# Exploring a nanobody interface with a DUF739 protein

The target is a bacterial DUF739 domain-containing protein.

Target sequence: MFDYSKLEGKITEVYRTQYKFAEVLGISKASISAKLNNKTDFTQKEICDSLRLLKIPESEVYSYFFKTKV

Starting nanobody, numbered sequentially rather than by an antibody scheme: EVQLLESGGGEVQPGGSLRLSCAASGSTSRIYATSWYRQAPGKQREWVSTILRGGGTFYAESVKGRFTISRDNAKNTLYLQMSSLRAEDTAVYYCARVERPSSGGSRLILYWGQGTLVTVKP

Structure prediction before any mutation:
């Protein structure tokens, strides 16, 4: 499974809730929940938009989106 | 069951180029992402680059502009074209594949290759 803990922390820091982040990302509450629970994948567009919206340098994308759990 | 085999490593002068290959056995229909990592002596393994199933690419800052990740789905092979190589690029390079074993499931499987050594001579 992908470890989204760093992403979740950044979402909370910037937008306070996952659902507010989903709103600015242009996806549903159900969609963000499914992605963060490893039910579906983030698309390339969603990853790029997330980096922009959360002000994450592209070079750090691994830590937020591709780091795997144990 | 997926097996990954890296090749193309070797010794090169600073400023030189190498192309690494990672041949995979298995279906490409389950792939979400394939990546290169590297581990220099005495350091932790670090992420180098990723290519997504849809073709999107991402690079670590230290290699951006010098390395290019690509793949050939017909050959089930991942590539890393390295140019402008520096001494700090010396490492064992590993490929990794992330697969989703079933649609809608929460589990992903991470496969690692055995690594190929790249040495950039002083």
């Amino acid at each position: 499974m992908f470890d989204y803990s760093k992403l979740e922390g950044k979402i909370t820091e910037v937008y306070r809730t996952q659902y507010k982040f989903a709103e600015v990302l242009g996806i549903s509450k159900a969609s963000i929940s499914a992605k963060l629970n490893n039910k579906t994948d983030f698309t390339q567009k969603e990853i790029c938009d997330s980096l922009r919206l959360l002000k994450i340098p592209e070079s750090e994308v691994y830590s937020y989106f591709f780091k795997t759990k144990v | 069951e997926v097996q990954l085999l890296e090749s193309g490593g070797g010794e090169v002068q600073p400023g030189g180029s190498l192309r690494l290959s990672c041949a995979a056995s298995g279906s490409t229909s389950r792939i979400y992402a394939t990546s290169w990592y590297r581990q220099a002596p005495g350091k932790q393994r670090e992420w180098v680059s990723t290519i997504l199933r849809g073709g999107g690419t991402f690079y670590a800052e230290s290699v951006k502009g010098r390395f290019t990740i690509s793949r050939d789905n017909a050959k089930n092979t991942l590539y890393l074209q390295m140019s402008s190589l520096r001494a700090e690029d010396t490492a064992v390079y590993y490929c990794a594949r992330v697969e989703r074993p079933s649609s809608g499931g929460s589990r992903l499987i991470l496969y690692w290759g055995q690594g190929t050594l790249v040495t950039v001579k002083p």

All structures and binding effects here are inferred by computation, not observed in experiments.

## 1. T50P, R53S and L108D

In the binder, T50 rests against target F66, R53 grazes target D41, and L108 lies against target M1 and F2. What follows from making T50P, R53S and L108D together?

Predicted affinity decreases sharply, so the starting design remains the running best. The candidate cannot be placed reliably on the target. Proline may distort the CDR2 strand, and aspartate may suit its nonpolar neighbors poorly, but no single change can be blamed.

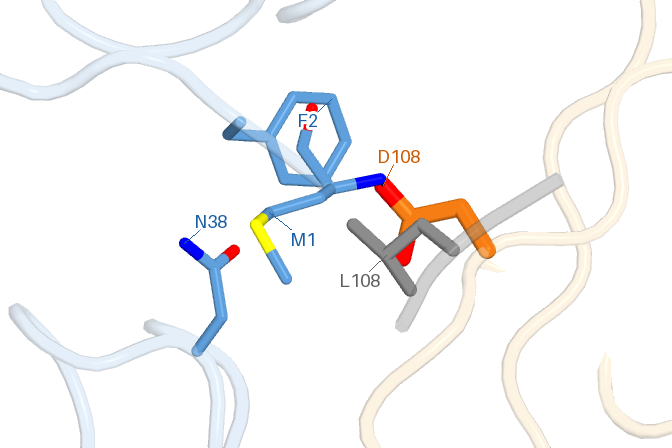
L108D beside target M1, F2 and N38, with the old side chain gray, the new one orange and target residues blue. Dashes in these pictures mark polar contacts in a single prediction; the description keeps to bonds found in a majority of the models.

## 2. G105S, S106P and I109E

In the binder's CDR3, G105 skims target N38 and K39, S106 leans on K39, and I109 has no lasting partner. How does the combination G105S, S106P and I109E fare?

It comes out ahead in the prediction and becomes the running best. P106 sits against target N38, while S105 and E109 make no consistent contact. Binder R100 gains packing with target D41, and binder L110 loosens from target T68. Proline may stiffen the loop usefully, though its contribution is not isolated.

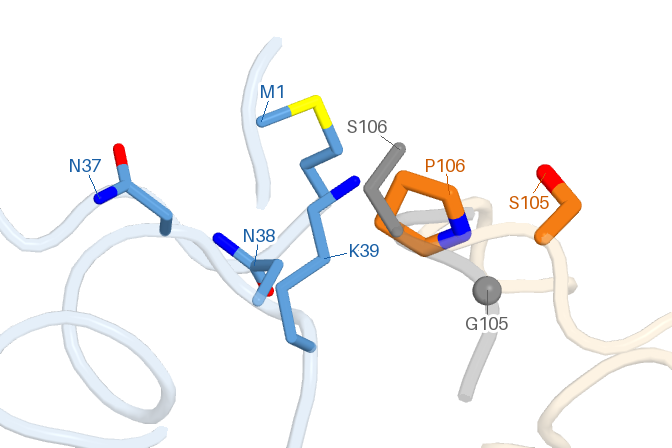
S106P and G105S near target M1, N37, N38 and K39.

## 3. V98H, S102A and P106S

Binder V98 touches target F2, binder P106 touches target N38, and S102, also in CDR3, has no regular contact. What do V98H, S102A and P106S do?

The set is disfavored by the calculation and is dropped. H98 only brushes target F2 and T68, S106 only brushes target N38 and K39, and binder R100 loses its hydrogen bond to the N38 backbone. A looser CDR3 fit is a plausible cause.

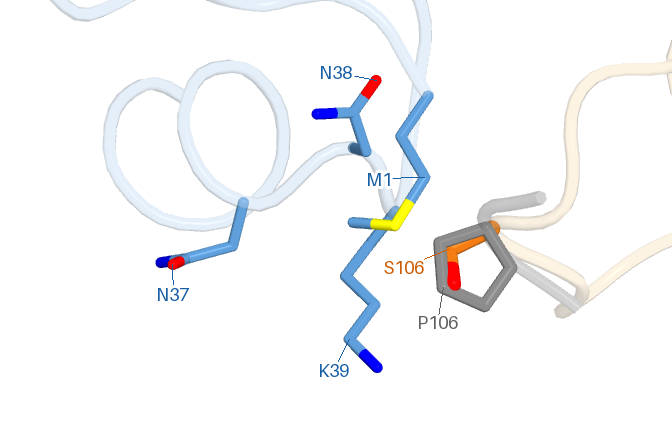
P106S with target M1, N37, N38 and K39.

## 4. T34S, V98L and P106S

Binder T34, in CDR1, does not engage the target, while V98 and P106 meet target F2 and N38, respectively. Where do T34S, V98L and P106S leave the design?

This candidate falls far behind in the prediction and is discarded. No dependable binding arrangement emerges, so contacts cannot explain the loss or assign it to one change.

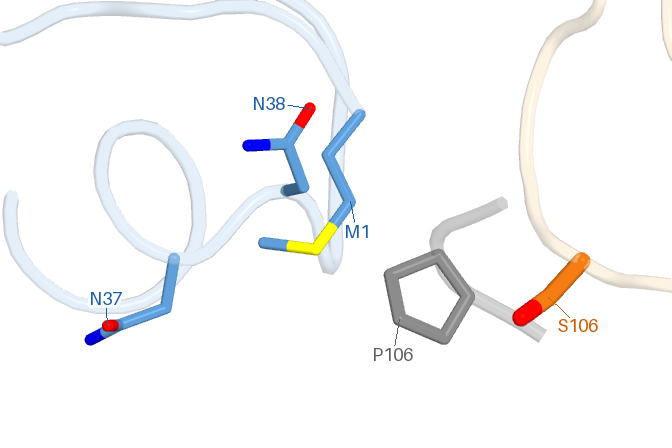
P106S overlaid on the earlier design's pose, with target M1, N37 and N38.

## 5. T50W, L52H and L110Y

The binder's T50 and L52 both contact target F66, with L52 also reaching target Q44, and its L110 grazes target T68. What is the effect of introducing aromatic rings through T50W, L52H and L110Y?

The combination is predicted to be strongly deleterious, and the running best stands. The modelled placement is uncertain. Larger CDR2 side chains might crowd target F66, although the CDR3 change could also contribute.

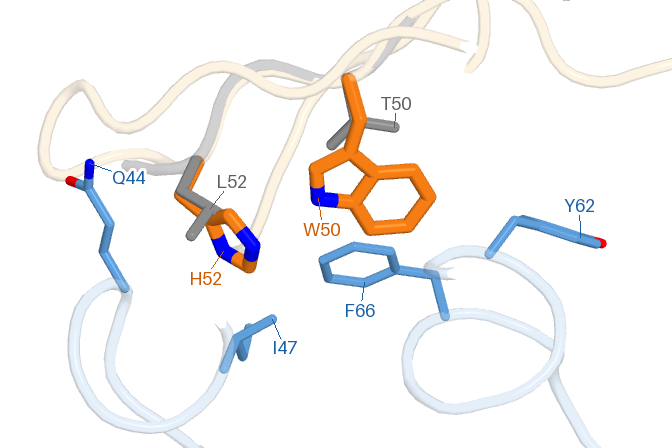
L52H and T50W overlaid on the earlier design's pose, with target Q44, I47, Y62 and F66.

## 6. Y32N

Binder Y32, in CDR1, lies against target F2, D41 and F66 and hydrogen-bonds to the backbone of target F42. What happens when Y32N swaps its ring for a small amide?

Predicted affinity increases greatly, making this the running best. N32 has no persistent contact of its own, but the binder shifts. In its framework, Y37 leaves target Y62 to touch T68 and hydrogen-bond to the F66 backbone, and W47 gains contact with target F66. Binder G56 loses its hydrogen bond to target Q44, and binder F58 parts from target E58.

The tyrosine may have been holding the binder in a less favorable position. A residue with many contacts can still cost the interface as a whole.

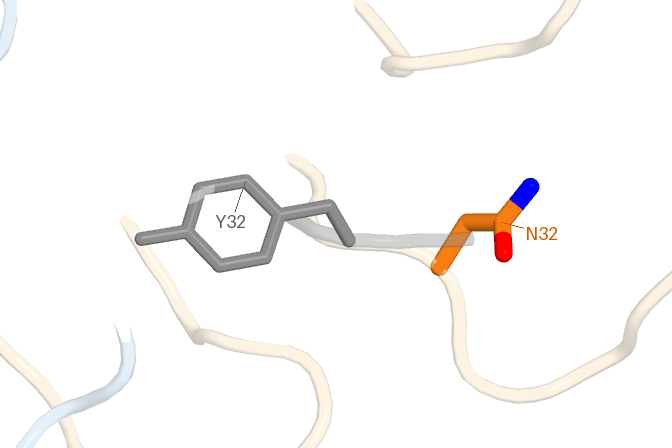
Y32N with the old binder overlaid on the new pose and no target residue near enough to draw.

## 7. V98R

Binder V98, near the start of CDR3, makes a nonpolar contact with target F2. How is the long, positively charged side chain of V98R received?

The change is predicted to be beneficial and joins the running best. R98 keeps the F2 contact, hydrogen-bonds to target N38 and forms a salt bridge with target D41. The backbone of binder A33 also bonds to D41, and binder P106 meets target K39, while binder L108 loses its packing against N38.

Arginine probably suits this mixed surface because its hydrocarbon stem can lie along a ring while its charged tip reaches polar partners.

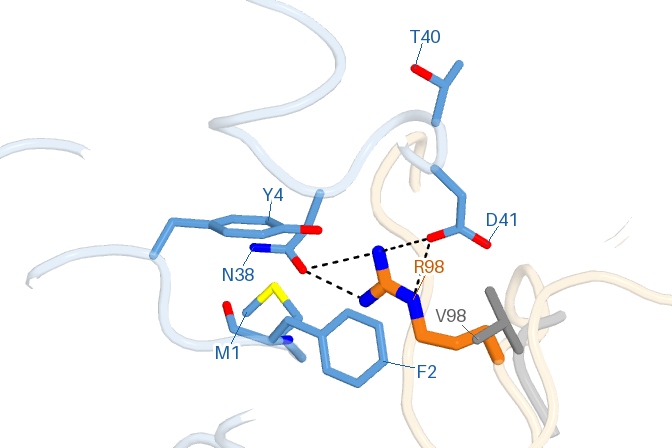
V98R among target M1, F2, Y4, N38, T40 and D41.

## 8. L110V

Binder L110, late in CDR3, now rests against target F2 and T68. Does shortening it with L110V matter?

The change is predicted to be neutral and is not kept. V110 touches both partners plus target M1, while binder Y37 loses contact with T68. The gain and loss may roughly cancel.

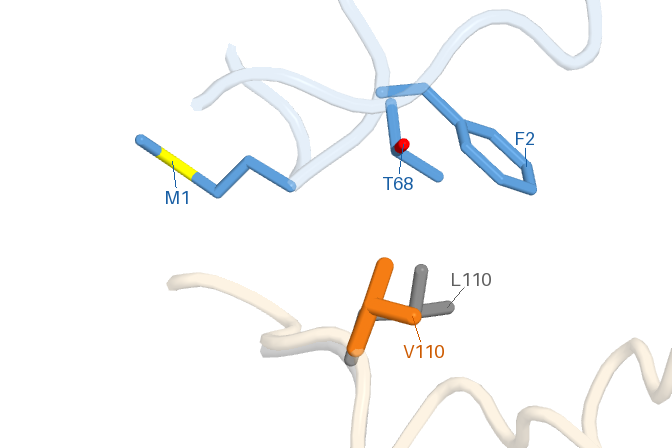
L110V beside target M1, F2 and T68.

## 9. N32Y, S102A and L110V

Binder N32 lightly touches target D41, S102 has no stable partner, and L110 meets target F2 and T68. What comes of restoring tyrosine with N32Y, alongside S102A and L110V?

The calculation strongly disfavors the candidate, which is set aside without a trustworthy binding geometry. Since L110V alone is neutral and removing the tyrosine was highly beneficial, N32Y is the leading suspect.

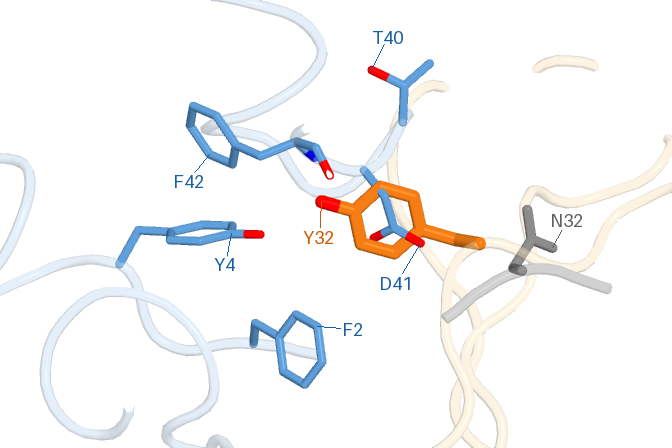
N32Y overlaid on the earlier design's pose, with target F2, Y4, T40, D41 and F42.

## 10. T34M

Binder T34 makes no sustained contact with the target. Does the longer side chain of T34M alter the picture?

Predicted affinity is essentially unchanged, so threonine stays. M34 finds no target partner either. Elsewhere, binder R107 gains a hydrogen bond to the backbone of target N37, and binder L52 loses contact with target I47, apparently with little net effect.

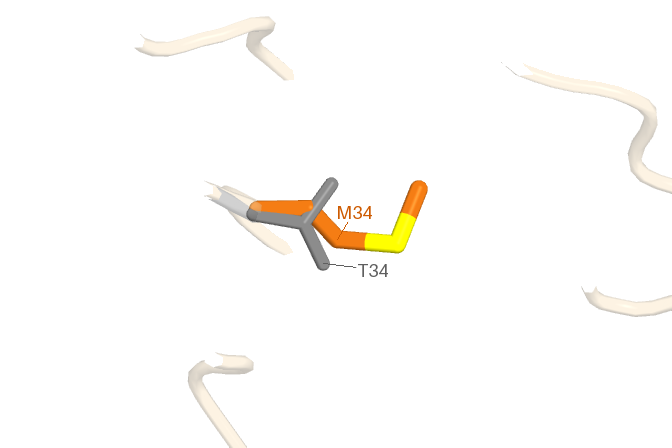
T34M, with no target residue close enough to show.

## 11. S102A

Binder S102 sits in CDR3 without a regular target contact. What does removing its hydroxyl with S102A do on its own?

The candidate comes out level with the running best and is not adopted. A102 likewise stays clear of the target. This suggests that the losses in candidates 3 and 9 arise from their other changes.

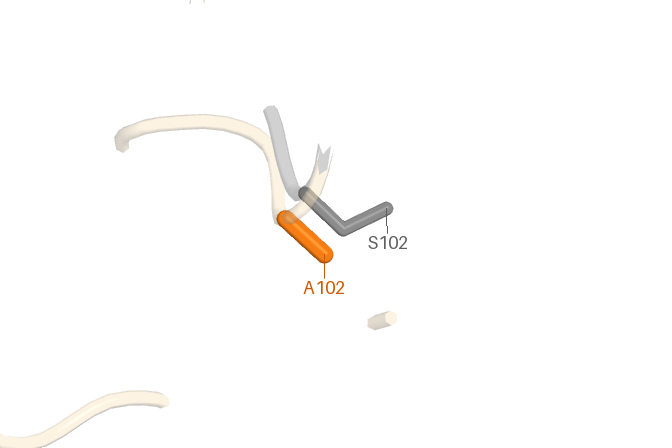
S102A, with no target residue within drawing range.

## 12. N32Y, S103D and L110V

In the binder, N32 skims target D41, S103 lacks a lasting contact, and L110 adjoins target F2 and T68. How do N32Y, S103D and L110V perform together?

Predicted affinity drops steeply, and none of the changes is kept. The calculation settles on no convincing complex. The added negative charge could contribute, but the resemblance to candidate 9 points again to the bulky tyrosine.

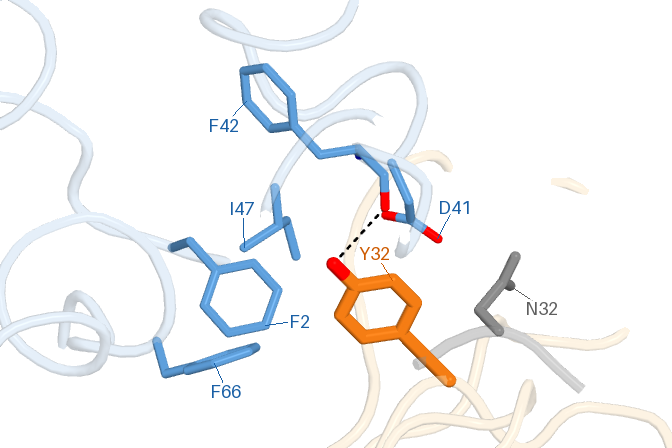
N32Y with target F2, D41, F42, I47 and F66.

## 13. L108Q

Binder L108, in CDR3, shares a backbone-to-backbone hydrogen bond with target N38 and lies against target K39 and T40. What happens when L108Q makes this side chain polar?

The change is predicted to be highly deleterious, so leucine remains. Q108 keeps the same contacts, and the differences lie elsewhere. Binder A33 loses its hydrogen bond to target D41, binder W47 leaves target V61, and binder F58 trades target I47 for E58. Binder R107 meets target N38 but also nears the like charge of target K69. Leucine may help seat CDR3 in a way that supports the wider interface.

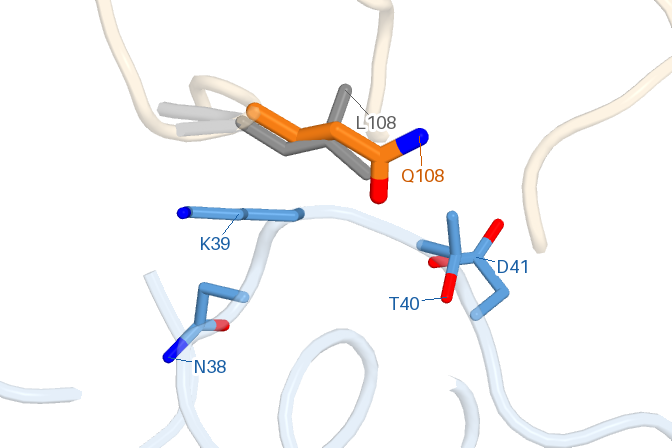
L108Q beside target N38, K39, T40 and D41.

## 14. A33K

Binder A33, in CDR1, hydrogen-bonds through its backbone to target D41. What results when A33K places a positive charge near that aspartate?

The candidate comes out behind in the prediction and is not carried forward. K33 forms a salt bridge with D41 and touches target F2 and F66, and binder G56 regains its bond to target Q44. However, binder F58, P106 and W112 lose contact with target C48, K39 and T68, respectively.

Making room for lysine may unsettle that packing, and a further salt bridge may add little when binder R98 already pairs with D41.

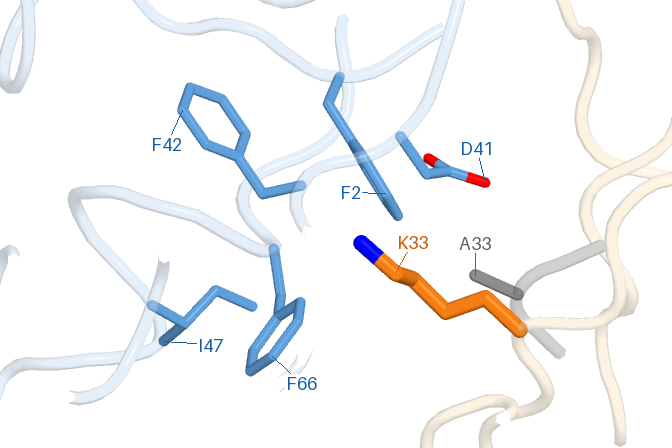
A33K among target F2, D41, F42, I47 and F66.

## 15. T28I, I31P and L110V

The binder's CDR1 residues T28 and I31 have no steady partners, while its L110 contacts target F2 and T68. What is the combined effect of T28I, I31P and L110V?

The calculation shows no clear preference, and the running best is retained. I28 and P31 remain outside the interface. As with L110V alone, V110 adds target M1 and binder Y37 loses T68, so the CDR1 changes appear to matter little.

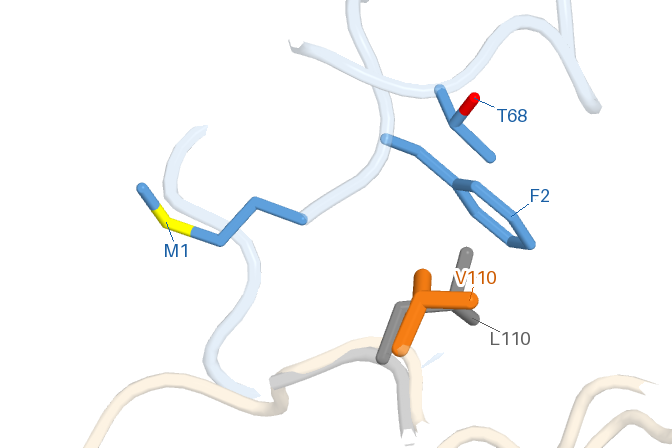
L110V near target M1, F2 and T68.

## 16. L108N

Binder L108 rests on target K39 and T40, with its backbone bonded to that of target N38. How does the short amide of L108N compare?

It is heavily disfavored by the calculation, and leucine stays. N108 keeps the backbone bond and adds a hydrogen bond to target D41, but gives up the K39 and T40 packing. Binder A33 loses its bond to D41, and binder P106 leaves K39, although binder R98 and R107 gain contacts around N38.

Both amides tried here cost the A33 bond, which supports the inference that leucine's nonpolar bulk helps organize this region.

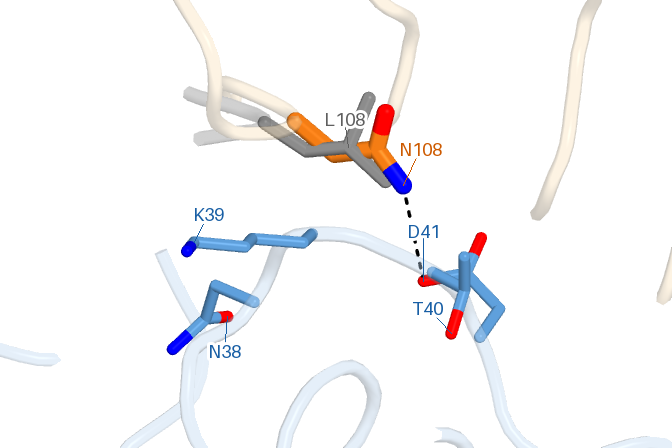
L108N with target N38, K39, T40 and D41.

## 17. P106V

Binder P106 leans on target K39. Does it matter if P106V replaces the ring with a branched side chain?

The swap is predicted to be neutral, and proline is retained. V106 makes the same contact, suggesting that a compact nonpolar side chain is enough in this design, even without proline's backbone constraint.

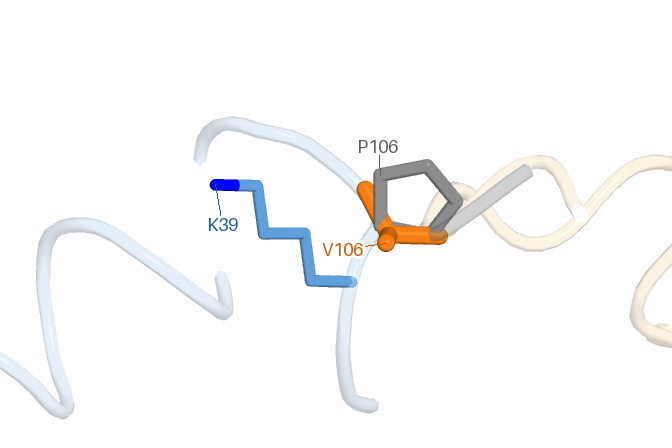
P106V beside target K39.

## 18. L110I

Binder L110 sits against target F2 and T68. What does moving its branch point with L110I do?

Predicted affinity holds steady, leaving the running best as it is. I110 keeps both contacts and adds target M1. This site seems to accept leucine, valine and isoleucine about equally.

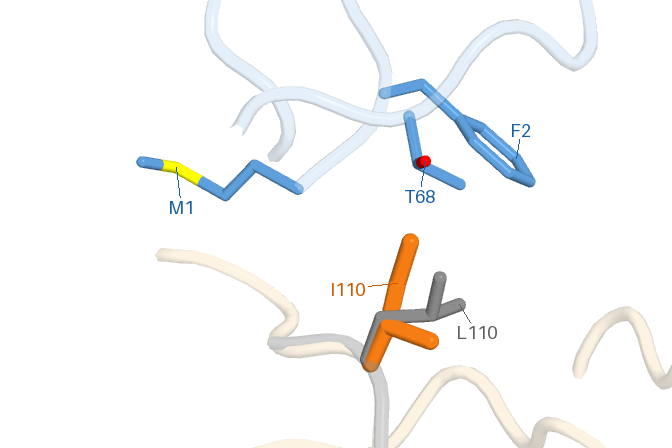
L110I with target M1, F2 and T68.

## 19. L52N

Binder L52, in CDR2, nestles against target Q44, I47 and F66. How does L52N, similar in size but polar, fare there?

It comes out far behind in the prediction and is rejected. N52 makes only glancing contact with those residues and with target F42 and T43. Binder R98 gains packing against target D41, but this evidently does not compensate. The nonpolar I47 and F66 probably need a hydrocarbon partner, and an amide would pay to shed its water there.

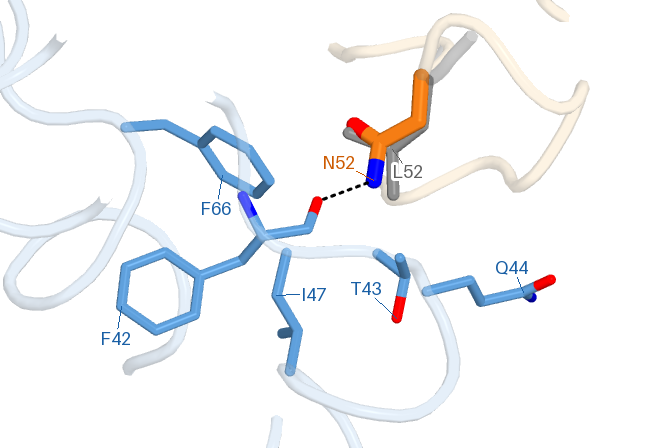
L52N among target F42, T43, Q44, I47 and F66.

## What the predictions favor for this target

The best design overall is candidate 7, which carries Y32N, V98R, G105S, S106P and I109E. It comes out far ahead of the start in the prediction, and its interface is modelled with confidence.

Final sequence: EVQLLESGGGEVQPGGSLRLSCAASGSTSRINATSWYRQAPGKQREWVSTILRGGGTFYAESVKGRFTISRDNAKNTLYLQMSSLRAEDTAVYYCARRERPSSGSPRLELYWGQGTLVTVKP

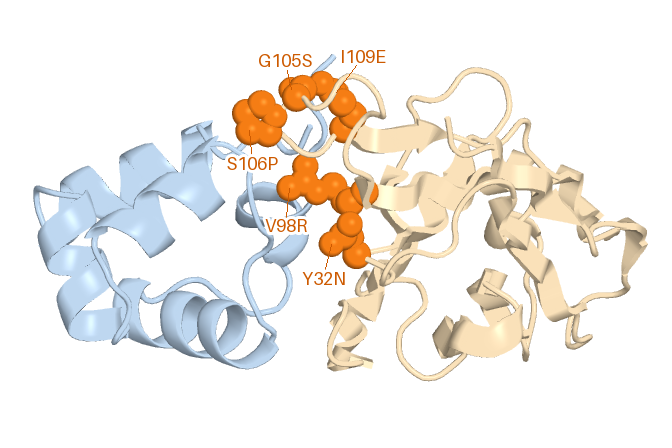
The whole final complex, with the target pale blue, the binder pale orange and side chains that differ from the start as orange spheres.

The predictions favor nonpolar and aromatic cover for the target's helical surface around I47, C48, V61, Y62 and F66. Binder W47, L52 and F58 supply it, with the small T50 also against F66, and leucine is much preferred to asparagine at 52. Around this patch, binder Y37 bonds to the F66 backbone, binder Y37 and W112 touch target T68, and binder K64 pairs with target E58. These framework roles are read from the model and are not tested by changes.

The target's loop from N38 to D41 calls for mixed chemistry. Arginine is favored at binder position 98, where it links target F2, N38 and D41, and leucine at 108, where it lies along K39 and T40. Proline or valine serves at binder 106, and leucine, isoleucine or valine at 110. Binder positions 32 and 33 do best with the smaller residues tried, asparagine and alanine.

The predictions argue against tyrosine at binder 32, lysine at 33, and amides at 52 or 108. An extra hydrogen bond or salt bridge is not favored when it comes at the expense of the surrounding packing.